Biochemist: How does a binder grip a site where arginines and a lysine crowd a small hydrophobic patch, beside a run of prolines with no backbone NH to offer? The target is the histone acetyltransferase Rv0428c-like SH3 domain-containing protein from Arthrobacter.

Its sequence: MTSLYDGGVSFSTLRGVPLLLSAPLGTRVVVRFRLDDGALSDALGELTARDDVAVVSPRIVVTGRSGEISIPLDRVTLAKPVPPPPARRAPRF

The starting 85-residue minibinder: MSREEIIRRFRENGFDVGEIDEEEPLFYVYGDEDVVSVWAEDGEALYLADLDDEVITVMAGYEEEIEEALEEFLRRIEEYRRRRQ

Co-folded model of the target and the binder:
């Protein structure tokens, strides 16, 4: 695959932290992350903010139906893009 | 559990499977009133339904989780459908 910073990106293969660092803001994602107690939790929504990786403890923000959640990148274990689905099939006559 | 087996399992549960592109890990399956997004590749899977009043999603992070995640997803879909009756 080509470099994320050199142009084209195939969303079908981009995932995880590289997805969260490079996707346009507004991209719908699902992110699995580790909570303080070690349990895994999933956040679904739009990627609405991300920190520069040069800052201390960079985070991203996923904004869904229930509001915003800020997730430290070092807690992320999985992330995938979730484009809007196609329109439902037209009813059969 | 392979991608083909996932597809077969959705068909057995009454979903119609959309267009399949061998190069694309993302595909869609269709129920009577819902569309499920399915992402499957490299020992990972994601099952997601945007329903009228909630979103049901289950992920598998490695191969051993794929079937368990699918079963859990289908169970949650069935529970959702029962509540709407």
């Amino acid at each position: 695959m080509t470099s994320l910073y050199d142009g084209g990106v195939s969303f079908s293969t981009l995932r995880g932290v590289p997805l969260l660092l490079s996707a346009p803001l507004g991209t719908r994602v699902v992110v699995r992350f580790r909570l303080d107690d070690g349990a895994l939790s999933d956040a679904l929504g739009e990627l609405t903010a991300r920190d520069d990786v040069a800052v201390v403890s960079p985070r991203i923000v996923v904004t869904g139906r229930s509001g915003e959640i800020s997730i430290p990148l070092d807690r992320v274990t999985l992330a995938k893009p979730v484009p809007p689905p196609p329109a439902r099939r037209a009813p059969r006559f | 559990m392979s991608r083909e087996e996932i597809i077969r399992r959705f068909r057995e549960n009454g979903f119609d499977v959309g267009e399949i592109d061998e190069e694309e890990p993302l595909f869609y399956v269709y129920g009577d009133e819902d569309v499920v997004s399915v992402w499957a590749e490299d020992g990972e899977a994601l099952y997601l339904a945007d329903l009228d009043d909630e979103v049901i999603t289950v992920m598998a992070g490695y191969e051993e989780e794929i079937e368990e995640a699918l079963e859990e997803f289908l169970r949650r879909i069935e529970e959702y459908r029962r509540r709407r009756q």

Structural biologist: Every structure and binding effect here is computed, not measured. The binder starts with carboxylates against the target's R15, R28, K80 and R89, aliphatic side chains on its V30, L44, L78 and V82, and a leucine and a tyrosine along its prolines.

Biochemist: How does the binder fare with E41P/D50I?

Structural biologist: E41 grazes target S12, and D50 forms a salt bridge with target R28. The variant underperforms the start in silico, with no reliable pose. Isoleucine cannot pair with arginine and proline may strain the strand, so either could contribute.

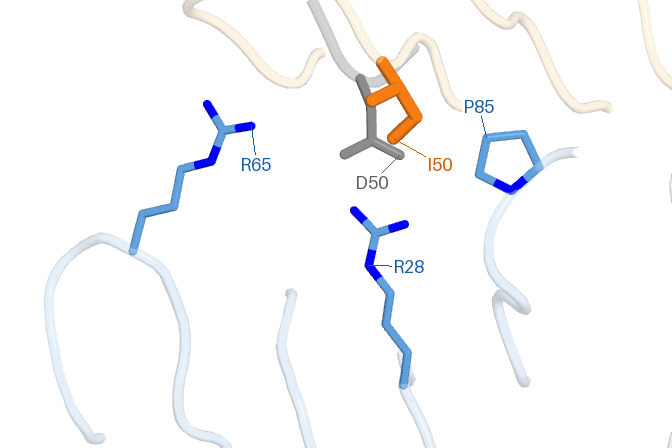
D50I overlaid on the earlier pose, with the old side chain gray, the new one orange and target R28, R65 and P85 blue. The close-ups each come from a single predicted structure, whose polar contacts are dashed; the description keeps to bonds found in a majority of the models.

Biochemist: What about E33W/L46Y/A60W?

Structural biologist: E33 makes a backbone hydrogen bond to target R88, L46 rests on target V30 and K80, and A60 brushes target L78. Predicted binding is reduced, and placement is uncertain. Three new aromatic side chains may be too bulky.

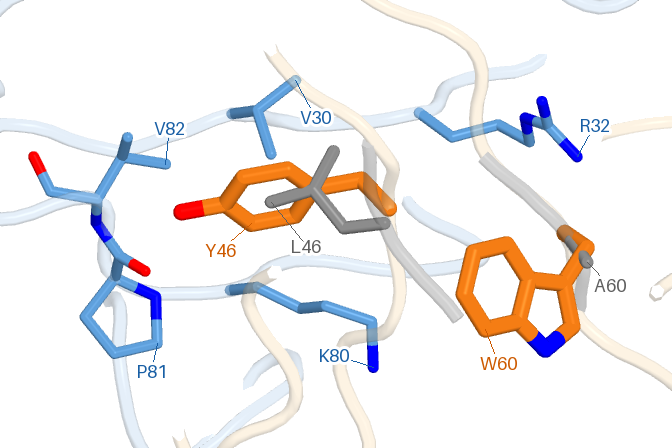
L46Y/A60W overlaid on the earlier pose, with target V30, R32, K80, P81 and V82.

Biochemist: And E44D/M59Y?

Structural biologist: E44 pairs with target R15 and K80. M59 lies against target V30, R32 and L78, with a backbone hydrogen bond to R32. Computed binding goes down, leaving no trustworthy pose. Perhaps a rigid ring cannot settle where flexible methionine does.

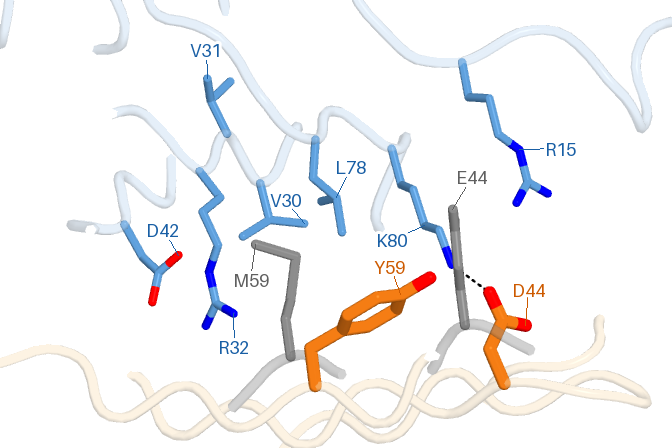
E44D/M59Y with target R15, V30, R32, L78 and K80.

Biochemist: What does S37G/G61W do?

Structural biologist: S37, in the second strand, skims target P85, while loop residue G61 skims target R32 and L78. This is a poorer predicted binder, without a dependable pose. Glycine may loosen the strand, or tryptophan may crowd the loop.

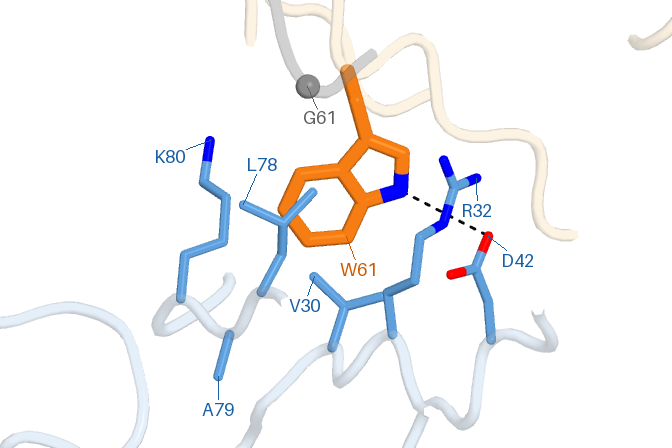
G61W near target V30, R32, L78 and K80.

Biochemist: How about E23K/D42N/E65N?

Structural biologist: E23 has no lasting contact, binder D42 pairs with target R15, and E65 grazes target R32. Predicted binding is essentially unchanged, so the start remains the running best. N42 only brushes R15, and the other two make no stable contact, suggesting that this loop salt bridge is dispensable.

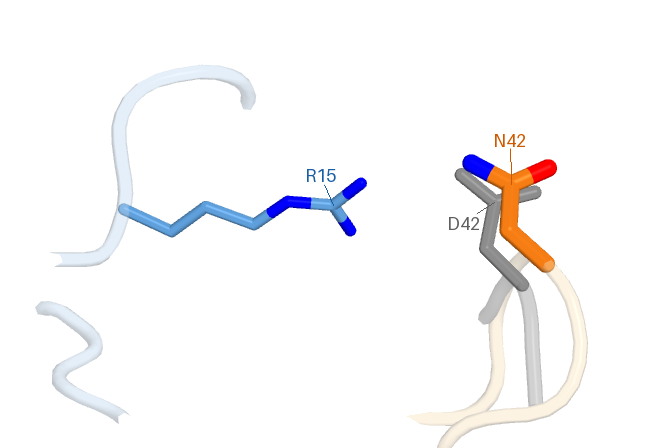
Binder edit D42N beside target R15.

Biochemist: What happens with Y28F/W39T/M59Y?

Structural biologist: Y28 rests on target P86, W39 on target K80, and M59 on target V30, R32 and L78. The modelled interface deteriorates, and no clear pose emerges. Three packing residues change together, so the cause cannot be isolated.

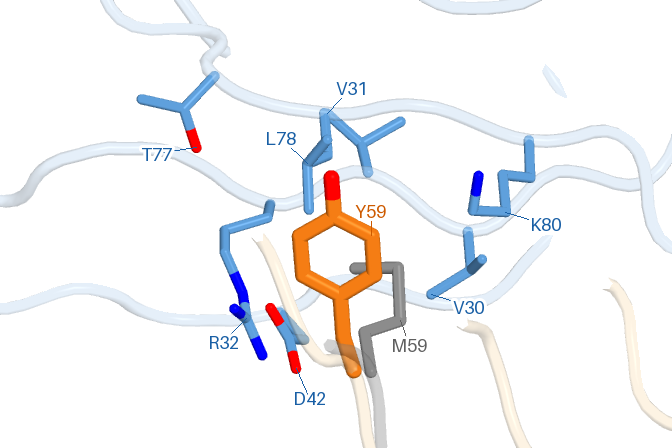
M59Y overlaid on the earlier pose, with target V30, R32, L78 and K80.

Biochemist: And two leucines, E41L/G61L?

Structural biologist: E41 lightly touches target S12, as G61 does target R32 and L78. This variant underperforms in silico and cannot be placed reliably. Such faint contacts explain little, though the loop may need glycine's backbone freedom.

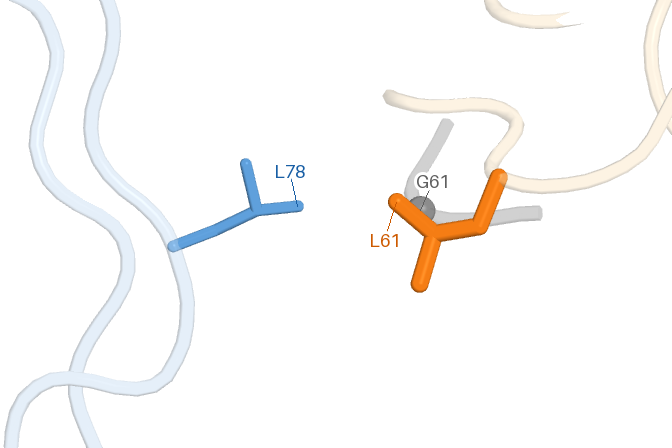
G61L beside target L78.

Biochemist: What comes of Y28I/E41Q?

Structural biologist: Y28 lies on target P86, and E41 just reaches target S12. Computed binding goes down, with the pose unresolved. Aromatic rings stack well on proline, and isoleucine probably cannot replace that flat face.

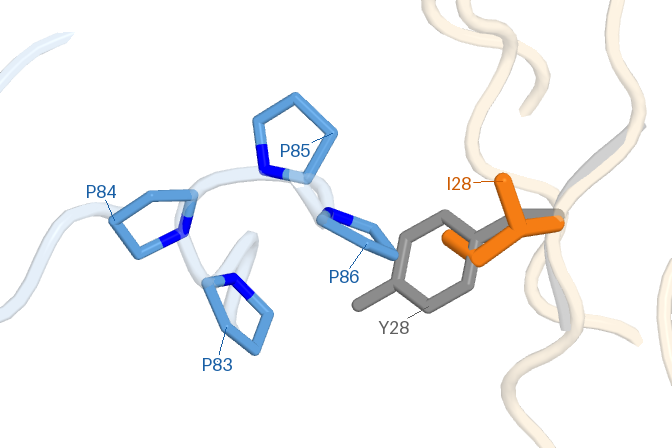
Y28I overlaid on the earlier pose, along target P83 to P86.

Biochemist: And P25H/Y28Q/E33Y?

Structural biologist: P25 has no regular partner, Y28 meets target P86, and E33 has its backbone hydrogen bond to target R88. Predicted binding is reduced, with no convincing pose. Losing the ring at 28 is again a plausible cause, though not an isolated one.

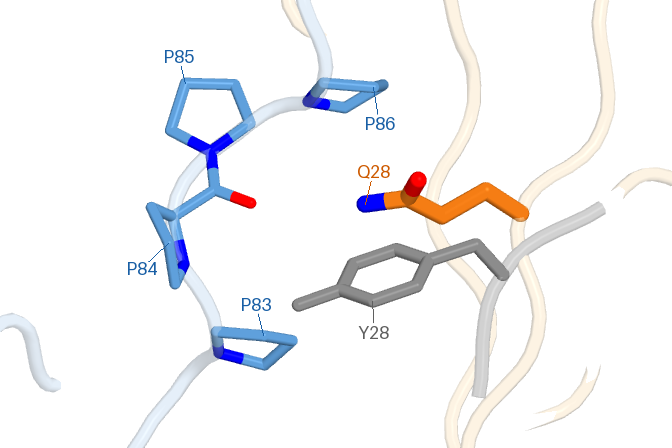
Y28Q along target P83 to P86.

Biochemist: What about P25N/L48I?

Structural biologist: P25 makes no persistent contact, whereas L48 sits against target L44 and V82. The result is a poorer predicted binder of uncertain placement. Isoleucine branches closer to the backbone and may fit that patch less well.

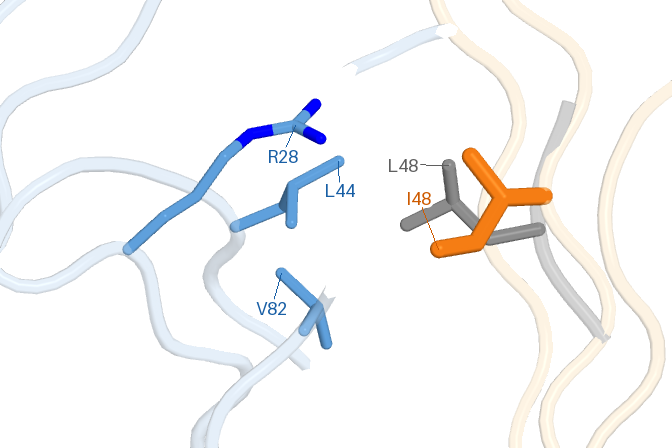
L48I with target R28, L44 and V82.

Biochemist: How does D50E/T57I fare?

Structural biologist: D50 pairs with target R28, and T57 grazes target V30. This variant outperforms the start in silico and becomes the running best. E50 keeps the salt bridge and also leans on target L44, I57 presses against target D42, and binder E44 gains packing with target R15. Glutamate's extra methylene and the larger isoleucine probably fill space while preserving the charge pair, but their shares are unknown.

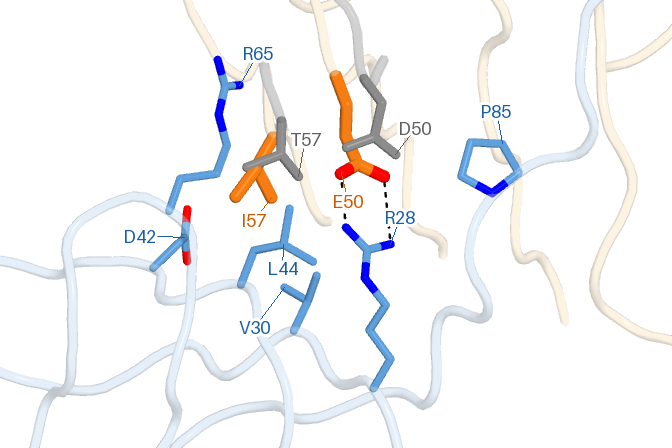
D50E/T57I with target R28, V30, D42 and L44.

Biochemist: From there, what does Y28S/E50D/I57V do?

Structural biologist: Y28 now covers target P85 and P86, E50 engages target R28 and L44, and I57 meets target D42. Computed binding goes down sharply, and no reliable pose remains. All three side chains shrink, presumably giving up packing in several places at once.

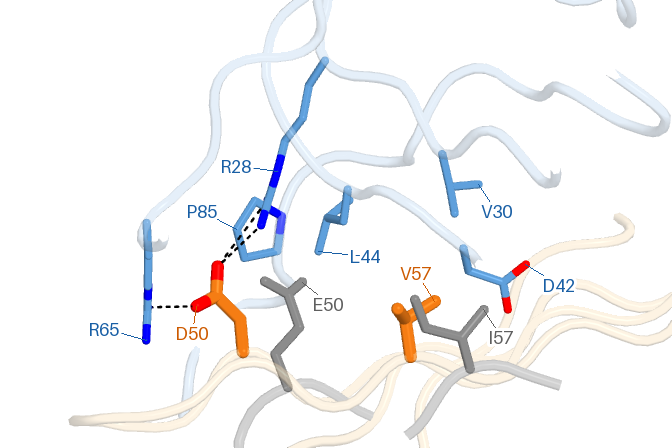
E50D/I57V with target R28, V30, D42 and L44.

Biochemist: And E41P/E44D?

Structural biologist: In the running best, E41 has no stable contact, while E44 lies against target R15 and pairs with both it and target K80. The modelled interface deteriorates. Yet D44 keeps both salt bridges, P41 brushes R15, and M59 gains packing on K80, although binder Y30 loses target P86. The contacts give no clear explanation; proline may distort the strand.

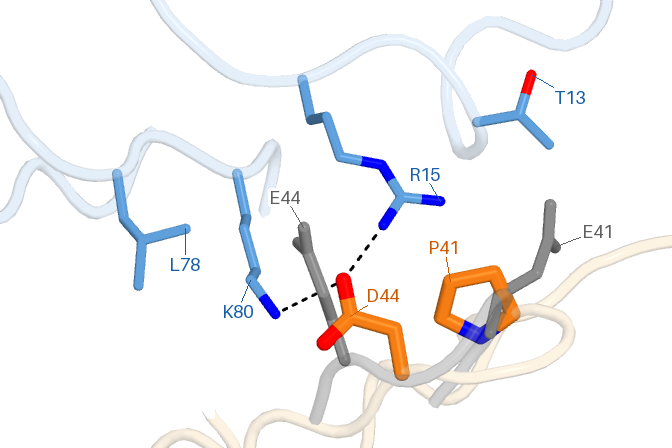
E41P/E44D with target T13, R15, L78 and K80.

Biochemist: What about E24R/L46A?

Structural biologist: E24 sits in a loop without a regular target partner, and L46 rests on target K80. Predicted binding is improved, making this the running best. R24 has no partner either, A46 still meets K80, L48 gains target V30, and M59 gains K80. A smaller residue at 46 may let its neighbours settle closer, though R24 could contribute indirectly.

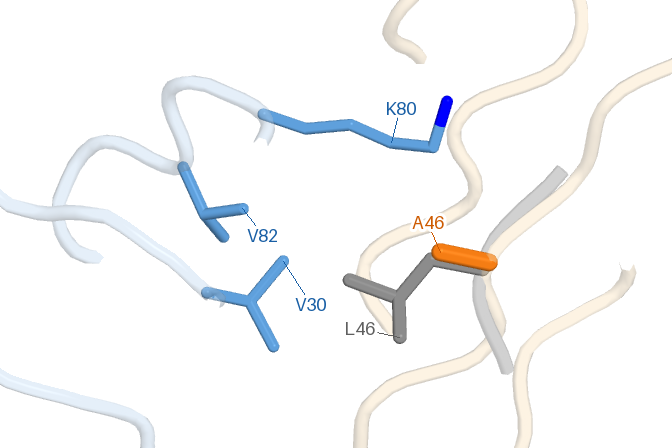
L46A with target V30, K80 and V82.

Biochemist: What happens with E33D/D52E/D53W?

Structural biologist: All are loop residues. E33 and D52 make backbone hydrogen bonds to target R88 and R65 respectively, and D53 grazes R65. This is a better predicted binder and becomes the running best. D33 merely brushes R88, while E52 and W53 hold no lasting contact. Elsewhere, W39 gains packing on target V82 and a hydrogen bond to the backbone of target P81, and E41 replaces it against target R15. L48 loses target V30, and L51 loses a backbone hydrogen bond to R65. The benefit may be indirect, since the edited residues' own contacts do not explain it.

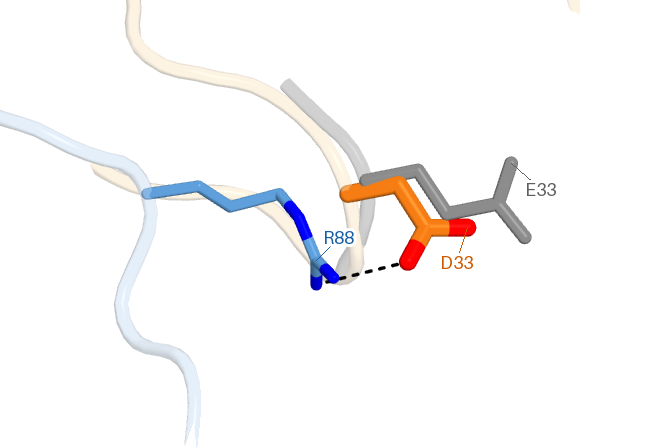
E33D beside target R88.

Biochemist: How about Y28I/V35M?

Structural biologist: Y28 lies across target P85 and P86, and V35 against target P86 and R88. Predicted binding is greatly reduced, with no credible pose. Removing the ring while lengthening its neighbour probably spoils the fit around the prolines.

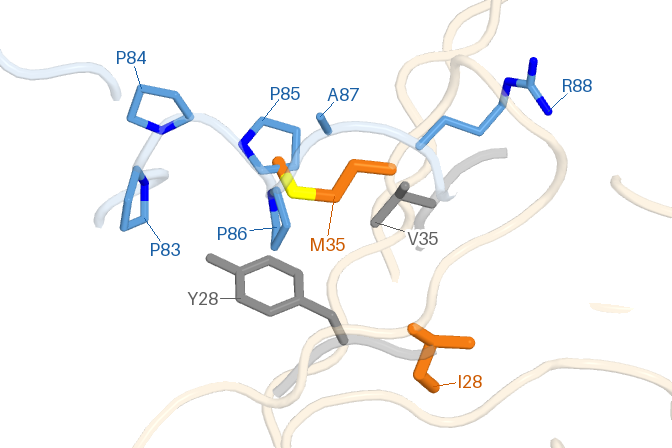
Y28I/V35M overlaid on the earlier pose, along target P83 to R88.

Biochemist: And P25G/V55I/I57E?

Structural biologist: P25 lacks a steady partner, V55 skims target L44 and R65, and I57 sits on target V30 and D42. The variant underperforms badly in silico, and its placement is unresolved. Glutamate at 57 would put a negative charge beside a valine and an aspartate, a likely penalty, though the other edits may matter too.

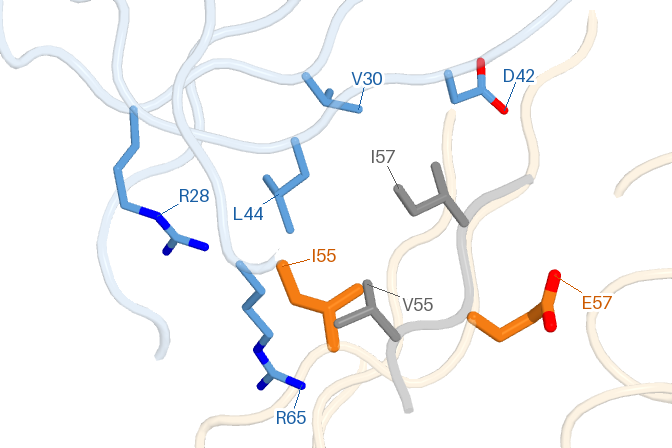
V55I/I57E overlaid on the earlier pose, with target R28, V30, D42, L44 and R65.

Biochemist: Which design is best overall?

Structural biologist: The one carrying D50E/T57I, E24R/L46A and E33D/D52E/D53W. It is a far better predicted binder than the start, with a confidently modelled interface.

Its sequence: MSREEIIRRFRENGFDVGEIDEERPLFYVYGDDDVVSVWAEDGEAAYLAELEWEVIIVMAGYEEEIEEALEEFLRRIEEYRRRRQ

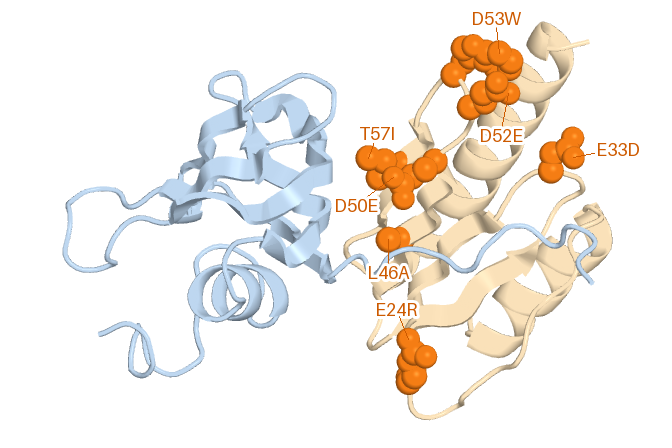
The whole final complex, with the target pale blue, the binder pale orange and side chains that differ from the start as orange spheres.

Biochemist: So what does this target want from a binder?

Structural biologist: The predictions favor a closely fitted hydrophobic centre: L48 on target L44 and V82, I57 on target V30 and D42, flexible M59 on target V30, R32, L78 and K80, and a small A46 beside K80. Along the prolines, they favor aromatic Y28 on target P85 and P86, flanked by L26 and compact V35, with W39 reaching target K80 through V82 and Y30 on target R89.

Around that centre, acidic side chains meet the target's positive charges: D16 with target R89, E41 and D42 with target R15, E44 with target K80, and E50 with target R28. Glutamate at 50 supplies packing as well as charge, whereas the charge at binder 42 looks optional.

The predictions disfavor variants that lose the ring at 28, put an acid at 57 or isoleucine at 48 or 50, add bulk at 46 or 59 to 61, or place proline at 41. Because the edits always come in groups, each single-position preference remains an inference.